The target is a putative restriction endonuclease domain-containing protein.

Target sequence: MSDSTNVQTDINFALSSLPLPVRLRPGTPMNDLELMRFSRENRPLRMEREENGDILIMTPTGSRTGDMNHKIGMILGLWAEEDGRGVTFDSSTGFRLPNGAVRSPDASWLVNERWDAMTSEEQDGFGVCPDFIIELTLPSDRLPQVKKKIVEQWLPSGVSLVWLIDTESRTVAIFRPGEEPELLHDPSSVQGTGLVSGFELVMARIWG

Starting minibinder sequence: LKYKFKTYIFRYGDDYLLVVMLDLSEEEGKKREVQELYMPRYKEPPTEEDIEKAKREFDEILSQ

The two are predicted to dock like this:
Amino acid sequence: MSDSTNVQTDINFALSSLPLPVRLRPGTPMNDLELMRFSRENRPLRMEREENGDILIMTPTGSRTGDMNHKIGMILGLWAEEDGRGVTFDSSTGFRLPNGAVRSPDASWLVNERWDAMTSEEQDGFGVCPDFIIELTLPSDRLPQVKKKIVEQWLPSGVSLVWLIDTESRTVAIFRPGEEPELLHDPSSVQGTGLVSGFELVMARIWG
Amino acid sequence: LKYKFKTYIFRYGDDYLLVVMLDLSEEEGKKREVQELYMPRYKEPPTEEDIEKAKREFDEILSQ
């Protein structure tokens, strides 16, 4: 009975019952404000907008990943407060890329100069792409797809440093624009460079 | 149409959202690995003609 429908007031009920992830193709592309509203009204589903306007809808983060993301965010955030050169953001933050995509890295940092140059409206919205991001891969994630997003989305958007942390293999791949990735095998710690020089992530706090 | 669809209508603020969902259980839909939705927006409840047009639009999108 494909056309027997009732009008409903809560689309999150229908979306949450689907086998996620789901690719949603809006009839009219959603602008940033519409996407923010749609995402808020469909919590706790996670959403990203692709450059073509399609919306990828994903499950809430699992508990193991949530613990690791929280630790990374806490460590980066505490360092950034002491250091004083930038602002940090958690994994729920969406960033507008120059190509029109909206993506959410697991942790991120933006230099104060760029943050302070944004209008209040921009700071309340998706803002601008950060300078440094950390991506964490889970047993359920695929490394090649995350690497592709870094190479094709993050780095071209102006991100100057990306760490890809794979907890399963205990590796950290370090990406910089115009360079081949540096691959660290089971490092004891990873040091920030450039804009985030002085940051240290002791990996024993993450691996589990 | 090459694909089969399930359709739903949701009220969303002052608008109506038509959700056209690809039916993965059908022969052509089984070739897709990810659930896909098409969601046009209307100011009034979509008519049967609107729903059929939306199905044709999504069928064309999926065939590209």
């Amino acid at each position: 009975m494909s056309d027997s429908t009732n009008v409903q007031t809560d689309i999150n009920f229908a979306l949450s019952s689907l086998p996620l992830p789901v690719r949603l193709r809006p009839g009219t592309p959603m602008n940033d404000l519409e996407l923010m509203r749609f995402s808020r009204e469909n919590r706790p589903l996670r959403m990203e907008r692709e450059e073509n306007g399609d919306i990828l809808i994903m499950t809430p983060t699992g508990s193991r990943t949530g613990d690791m993301n929280h630790k990374i965010g806490m460590i980066l955030g505490l360092w950034a407060e002491e250091d004083g050169r930038g602002v940090t953001f958690d994994s729920s933050t969406g960033f507008r890329l120059p190509n029109g995509a909206v993506r959410s890295p697991d942790a991120s940092w933006l230099v104060n100069e760029r943050w302070d140059a944004m209008t209040s409206e921009e700071q309340d919205g998706f803002g601008v792409c950060p300078d440094f991001i950390i991506e964490l891969t889970l047993p359920s994630d695929r490394l090649p797809q995350v690497k592709k997003k870094i190479v094709e989305q993050w780095l071209p958007s102006g991100v100057s440093l990306v760490w890809l942390i794979d907890t399963e293999s205990r590796t950290v791949a370090i990406f910089r624009p115009g360079e081949e990735p540096e691959l660290l095998h089971d490092p004891s710690s990873v040091q920030g460079t450039g804009l985030v020089s002085g940051f240290e992530l002791v990996m024993a706090r993450i691996w589990g | 149409l090459k694909y089969k669809f399930k359709t739903y209508i949701f009220r969303y603020g002052d608008d109506y959202l038509l959700v056209v969902m690809l039916d993965l259980s059908e022969e052509e839909g089984k070739k897709r690995e990810v659930q896909e939705l098409y969601m046009p927006r209307y100011k009034e409840p979509p008519t049967e003609e609107d729903i059929e047009k939306a199905k044709r639009e999504f069928d064309e999108i999926l065939s590209q």

All structures and binding outcomes described here were computed, and none were measured.

The first step was Val19→Leu, in the binder's second strand, where valine only grazed target Ile11. The variant ranked better and became the running best. Leucine lightly touched target Leu24, while binder Val34 gained contact with target Arg23 and binder Phe58 lost it with target Arg25. A longer hydrophobic side chain may have filled this space more fully, though such light contact explains little.

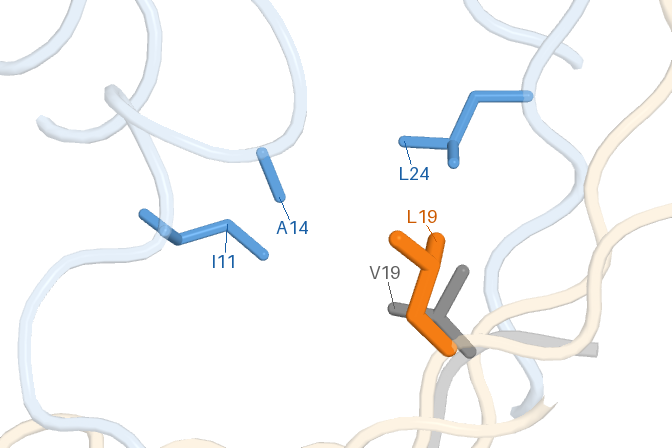
Val19→Leu near target Ile11, Ala14 and Leu24, with the old side chain in gray, the new one in orange and target residues in blue. Throughout, dashed lines are the polar contacts of just the one model drawn; only those that persist from model to model count as bonds in the text.

Next came Tyr12→Ala in the binder's first strand. Tyrosine had rested against target Phe38 and Glu41, hydrogen-bonding to the latter. The modelled interface deteriorated sharply, and tyrosine stayed. Alanine managed only a faint touch on target Arg37, suggesting that a methyl group was too small to cover the helix surface that the ring had reached.

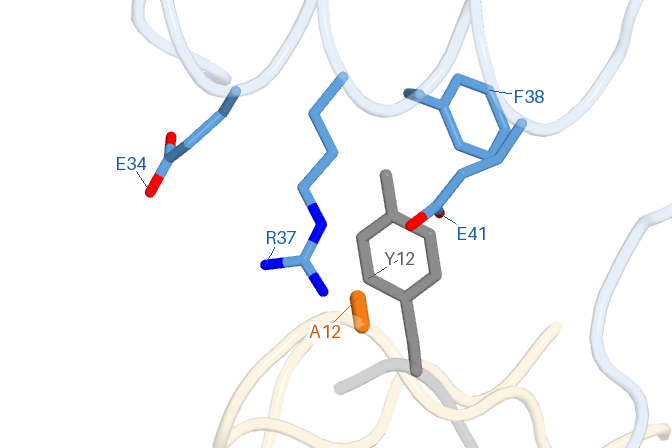
Tyr12→Ala beside target Glu34, Arg37, Phe38 and Glu41.

The third step paired Met39→Tyr with Ile61→Asp. In the binder's third strand, Met39 lay against target Leu24 and Phe38 and made backbone hydrogen bonds with Arg25 and Gly27; Ile61, in the binder's helix, touched target Arg25. This pair ranked far worse and was dropped. The variant could not be placed reliably on the target. A rigid ring may have fitted poorly where flexible methionine sat, or aspartate may have disturbed the helix.

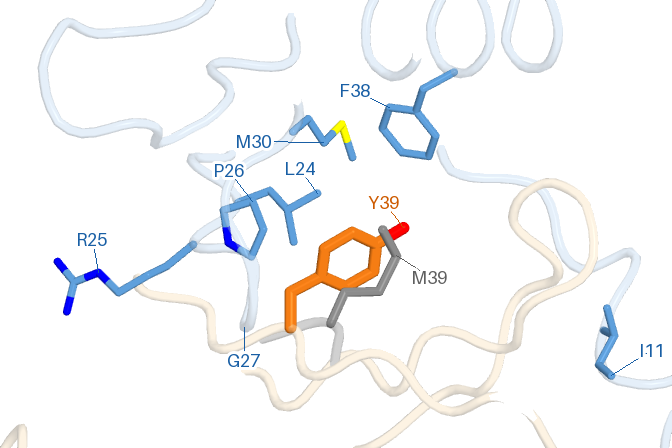
Met39→Tyr among target Ile11, Leu24, Arg25, Pro26, Gly27, Met30 and Phe38.

Thr7→Ile and Ile9→Val followed, both in the binder's first strand. Thr7 had skimmed target Asp3, Ser4 and Thr5, while Ile9 packed against target Thr5 and Val7 and paired its backbone with Gln8. The result ranked worse, so neither was kept. Ile7 took over the Thr5 contact and both new residues formed backbone bonds with target Asn6, but Val9 lacked isoleucine's packing and binder Arg11 lost its backbone bond to target Gln8. Those losses may have outweighed the gains.

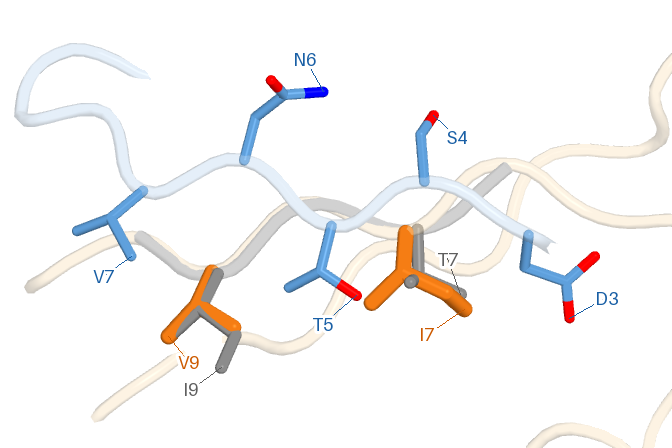
Thr7→Ile and Ile9→Val alongside target Asp3, Ser4, Thr5, Asn6 and Val7.

The same strand then received Phe5→Ile and Thr7→Lys. Phe5 had no persistent target contact, and Thr7 only brushed the target's N-terminal residues. The modelled interface deteriorated, leaving the running best unchanged. Ile5 also lacked a steady partner, and lysine scarcely reached target Asp3. New hydrogen bonds, from binder Glu33 to target Gln145 and from binder Gln35 to the backbone of target Pro21, leave the decline unexplained.

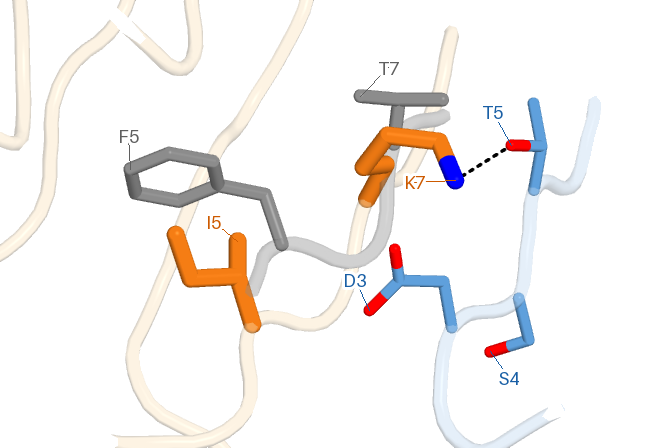
Phe5→Ile and Thr7→Lys with target Asp3, Ser4 and Thr5.

Leu19→Arg put a charge where the binder's leucine had lightly touched target Leu24. It ranked worse, and leucine was retained. Arginine hydrogen-bonded to target Ser17 and the backbone of Ala14, and leaned on Leu18. Nearby contacts shifted too, with binder Phe10 trading target Asp10 and Ile11 for Phe13. The new bonds probably did not repay the cost of bringing a charge into largely hydrophobic surroundings.

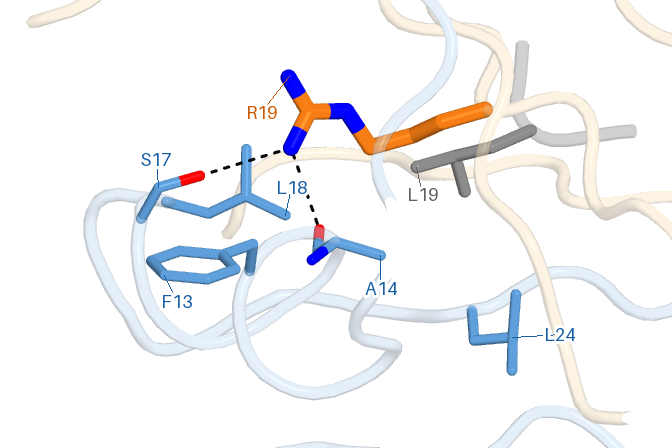
Leu19→Arg amid target Phe13, Ala14, Ser17, Leu18 and Leu24.

In the binder's third strand, Gln35→Tyr replaced a residue that touched target Val22 and shared a backbone bond with Arg23. The ranking hardly moved, and glutamine stayed. Tyrosine preserved those interactions and reached target Leu18, but binder Phe10 left target Ala14, and binder Tyr12 exchanged its hydrogen bond to target Glu41 for one to the backbone of Glu34. Gains and losses apparently balanced.

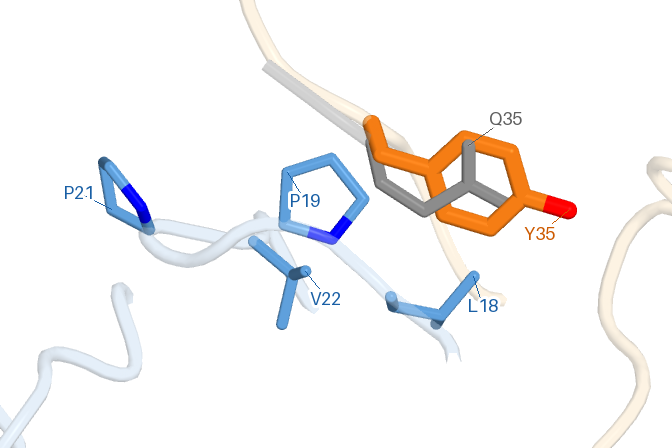
Gln35→Tyr near target Leu18, Pro19, Pro21 and Val22.

The next step combined Arg11→Lys and Leu37→Glu. Binder Arg11 had a backbone bond with target Gln8. Leu37, in the binder's third strand, nestled against target Leu18, Val22 and Leu24 while its backbone paired with Arg23 and Arg25. The variant ranked far worse and was discarded. No dependable bound arrangement emerged. Burying glutamate in a hydrophobic patch is a plausible cause, although the lysine's contribution cannot be separated out.

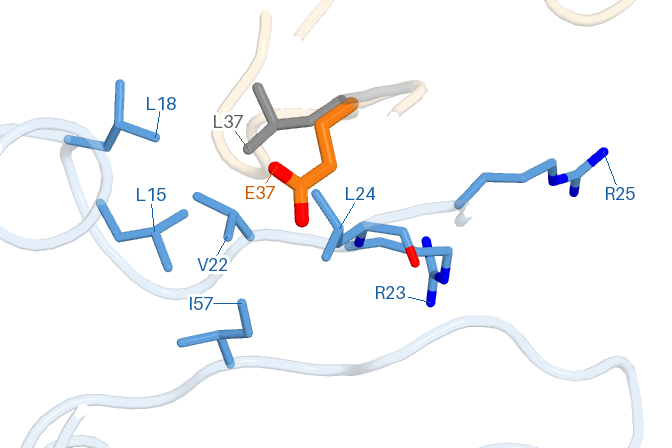
Leu37→Glu, overlaid on the earlier design's pose, with target Leu15, Leu18, Val22, Arg23, Leu24, Arg25 and Ile57.

Val34→Glu and Gln35→Asn changed the binder where a loop enters the third strand. Valine had contacted target Pro21, Val22 and Arg23, and glutamine had met Val22 and the backbone of Arg23. The modelled interface held about level, and the pair was not carried forward. Glutamate formed a salt bridge with target Arg23 but gave up Pro21 and Val22, while asparagine added packing and a hydrogen bond at target Pro19. Polar gains seem to have offset lost hydrophobic contact.

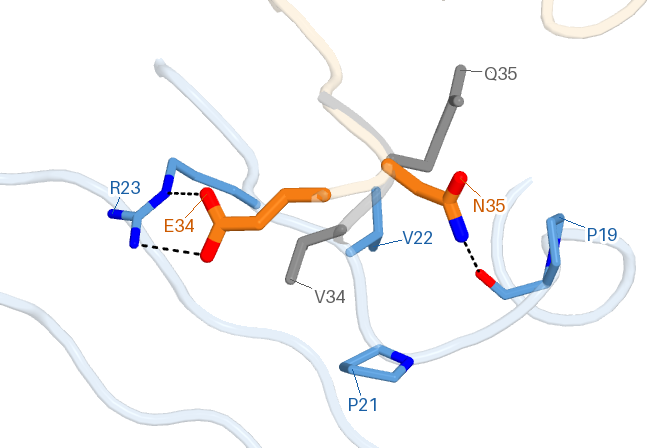
Val34→Glu and Gln35→Asn beside target Pro19, Pro21, Val22 and Arg23.

Tyr12→Phe removed just the hydroxyl from the binder ring that lay against target Phe38 and hydrogen-bonded to Glu41. The modelled interface improved greatly, making this the running best. Phenylalanine settled among target Met30, Glu34, Arg37 and Phe38, and binder Tyr8 gained contact with target Phe13 and Ala14. With no hydroxyl to satisfy, the ring could probably sit more snugly against nonpolar atoms, including the carbon stems of charged side chains. Together with the alanine result, this suggested that the ring was tyrosine's useful part.

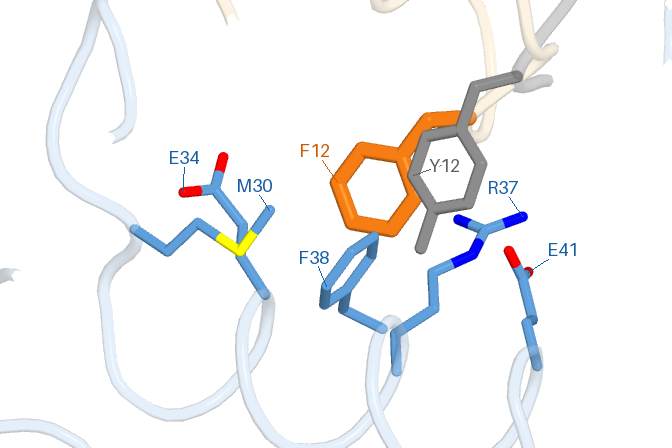
Tyr12→Phe among target Met30, Glu34, Arg37, Phe38 and Glu41.

Next door, Arg11→Thr replaced a binder residue that now only grazed target Gln8 and Glu41. It ranked far worse, so arginine remained. The prediction gave no trustworthy placement for the binder. Arginine's sparse contacts do not account for so large an effect, though its length or charge may have mattered indirectly.

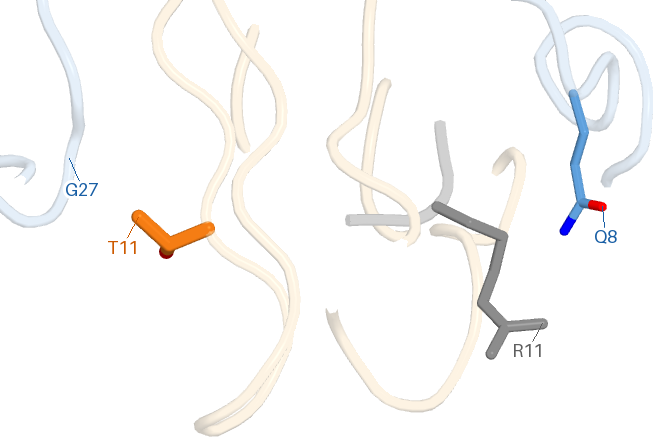
Arg11→Thr, overlaid on the earlier design's pose, with target Gln8 and Gly27.

Leu17→Lys came together with Ile51→Leu. From the binder's second strand, Leu17 pressed on target Phe38, while Ile51 in the binder's helix just reached target Thr5. The modelled interface deteriorated badly, and both were dropped. Lysine only brushed target Met30, Leu51 had no lasting contact, and binder Phe12 shifted from target Met30 and Glu34 toward Glu41. The charge may have disrupted the hydrophobic cluster around target Phe38, but it was not tested alone.

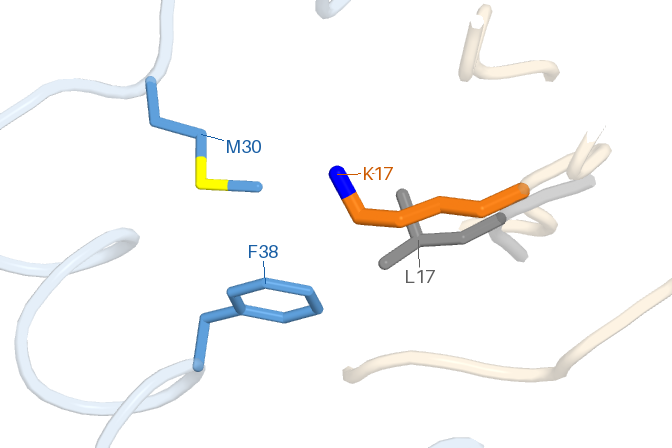
Leu17→Lys near target Met30 and Phe38.

Another step brought Glu36→Asp and Met39→Trp to the binder's third strand. Glu36 had rested on target Arg23, and Met39 on target Leu24 and Phe38. Ranking far worse, the pair was set aside. Yet aspartate formed salt bridges with target Arg23 and Arg25, and tryptophan kept methionine's contacts while spreading onto target Arg25, Pro26 and Met30. Elsewhere, binder Tyr8, Gln35 and Ile61 lost their packing with target Phe13, Leu18 and Arg25, respectively. Either the bulky ring or the shorter acid might have shifted the binder unfavorably.

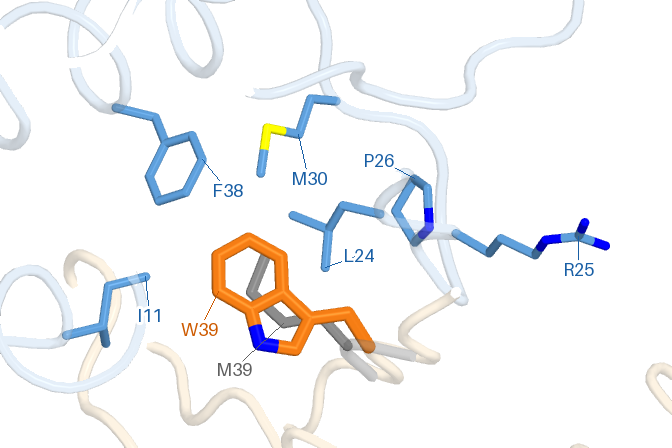
Met39→Trp among target Ile11, Leu24, Arg25, Pro26, Met30 and Phe38.

Phe10→Ser and Leu37→Val then shrank two binder side chains. At this point Phe10 lay against target Asp10 and Ile11, and Leu37 against target Val22 and Leu24. The combination ranked better and took over as the running best. Serine hydrogen-bonded to the backbone of target Asp10, and valine preserved leucine's packing and backbone bonds. The binder's own Leu24 also reached target Leu18, although binder Tyr38 and Ile61 left target Arg25. Serine's new bond or valine's preference for strands could have helped; neither was isolated.

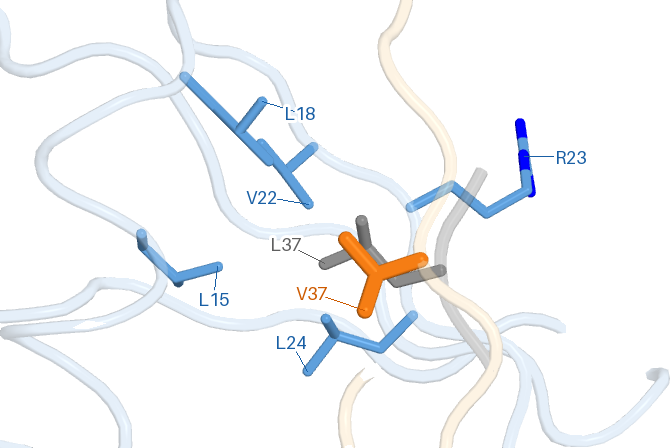
Leu37→Val beside target Leu15, Leu18, Val22, Arg23 and Leu24.

Leu22→Ala, in the binder's second strand, was paired with Glu48→Lys in its helix. The old residues had made glancing contact with target Leu18 and Asp3, respectively. The variant ranked about the same and was not adopted. Neither new residue touched the target consistently, and binder Leu24 lost target Leu18, suggesting that these peripheral contacts contributed little.

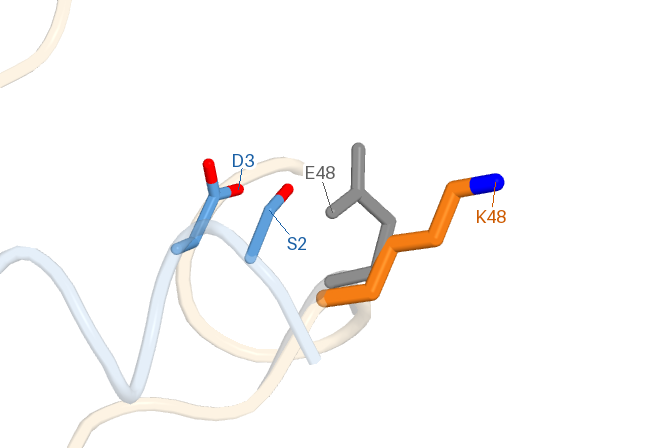
Glu48→Lys with target Ser2 and Asp3.

The best design overall carried Phe10→Ser, Tyr12→Phe, Val19→Leu and Leu37→Val. It ranked far better than the start, and its interface was predicted with confidence.

Final sequence: LKYKFKTYISRFGDDYLLLVMLDLSEEEGKKREVQEVYMPRYKEPPTEEDIEKAKREFDEILSQ

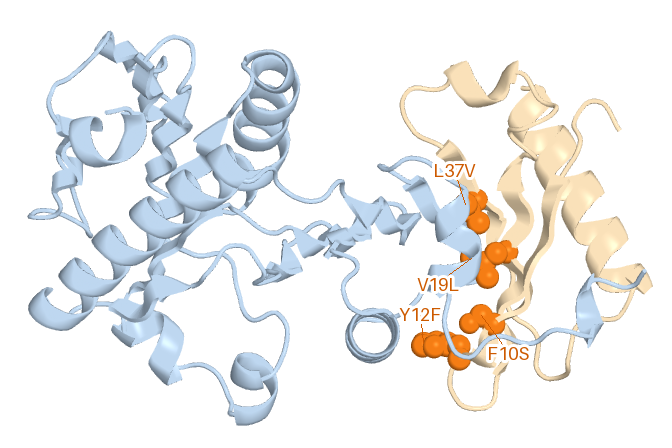
The whole final complex, with the target in pale blue, the binder in pale orange and side chains that differ from the start as orange spheres.

For this target, the predictions favor a binder that combines backbone pairing with well-sized hydrophobic side chains. Binder positions 35, 37 and 39 paired with the target stretch from Pro21 to Gly27, while positions 9 and 11 bonded to target Gln8. The clearest side-chain preference was phenylalanine at binder position 12, which joined binder Leu17 and Met39 around target Phe38. The predictions also favor leucine at binder position 19, arginine at 11 and an aliphatic residue at 37, where valine did well alongside serine at 10. Positions 34 and 35 tolerated the replacements tried, as did 22 and 48.

The predictions argue against removing the ring at binder position 12, or placing arginine at 19 or threonine at 11. Charges at 17 or 37 and large aromatics at 39 also look unfavorable, though that evidence came only from paired replacements. Extra hydrogen bonds and salt bridges were no guarantee of better predicted binding.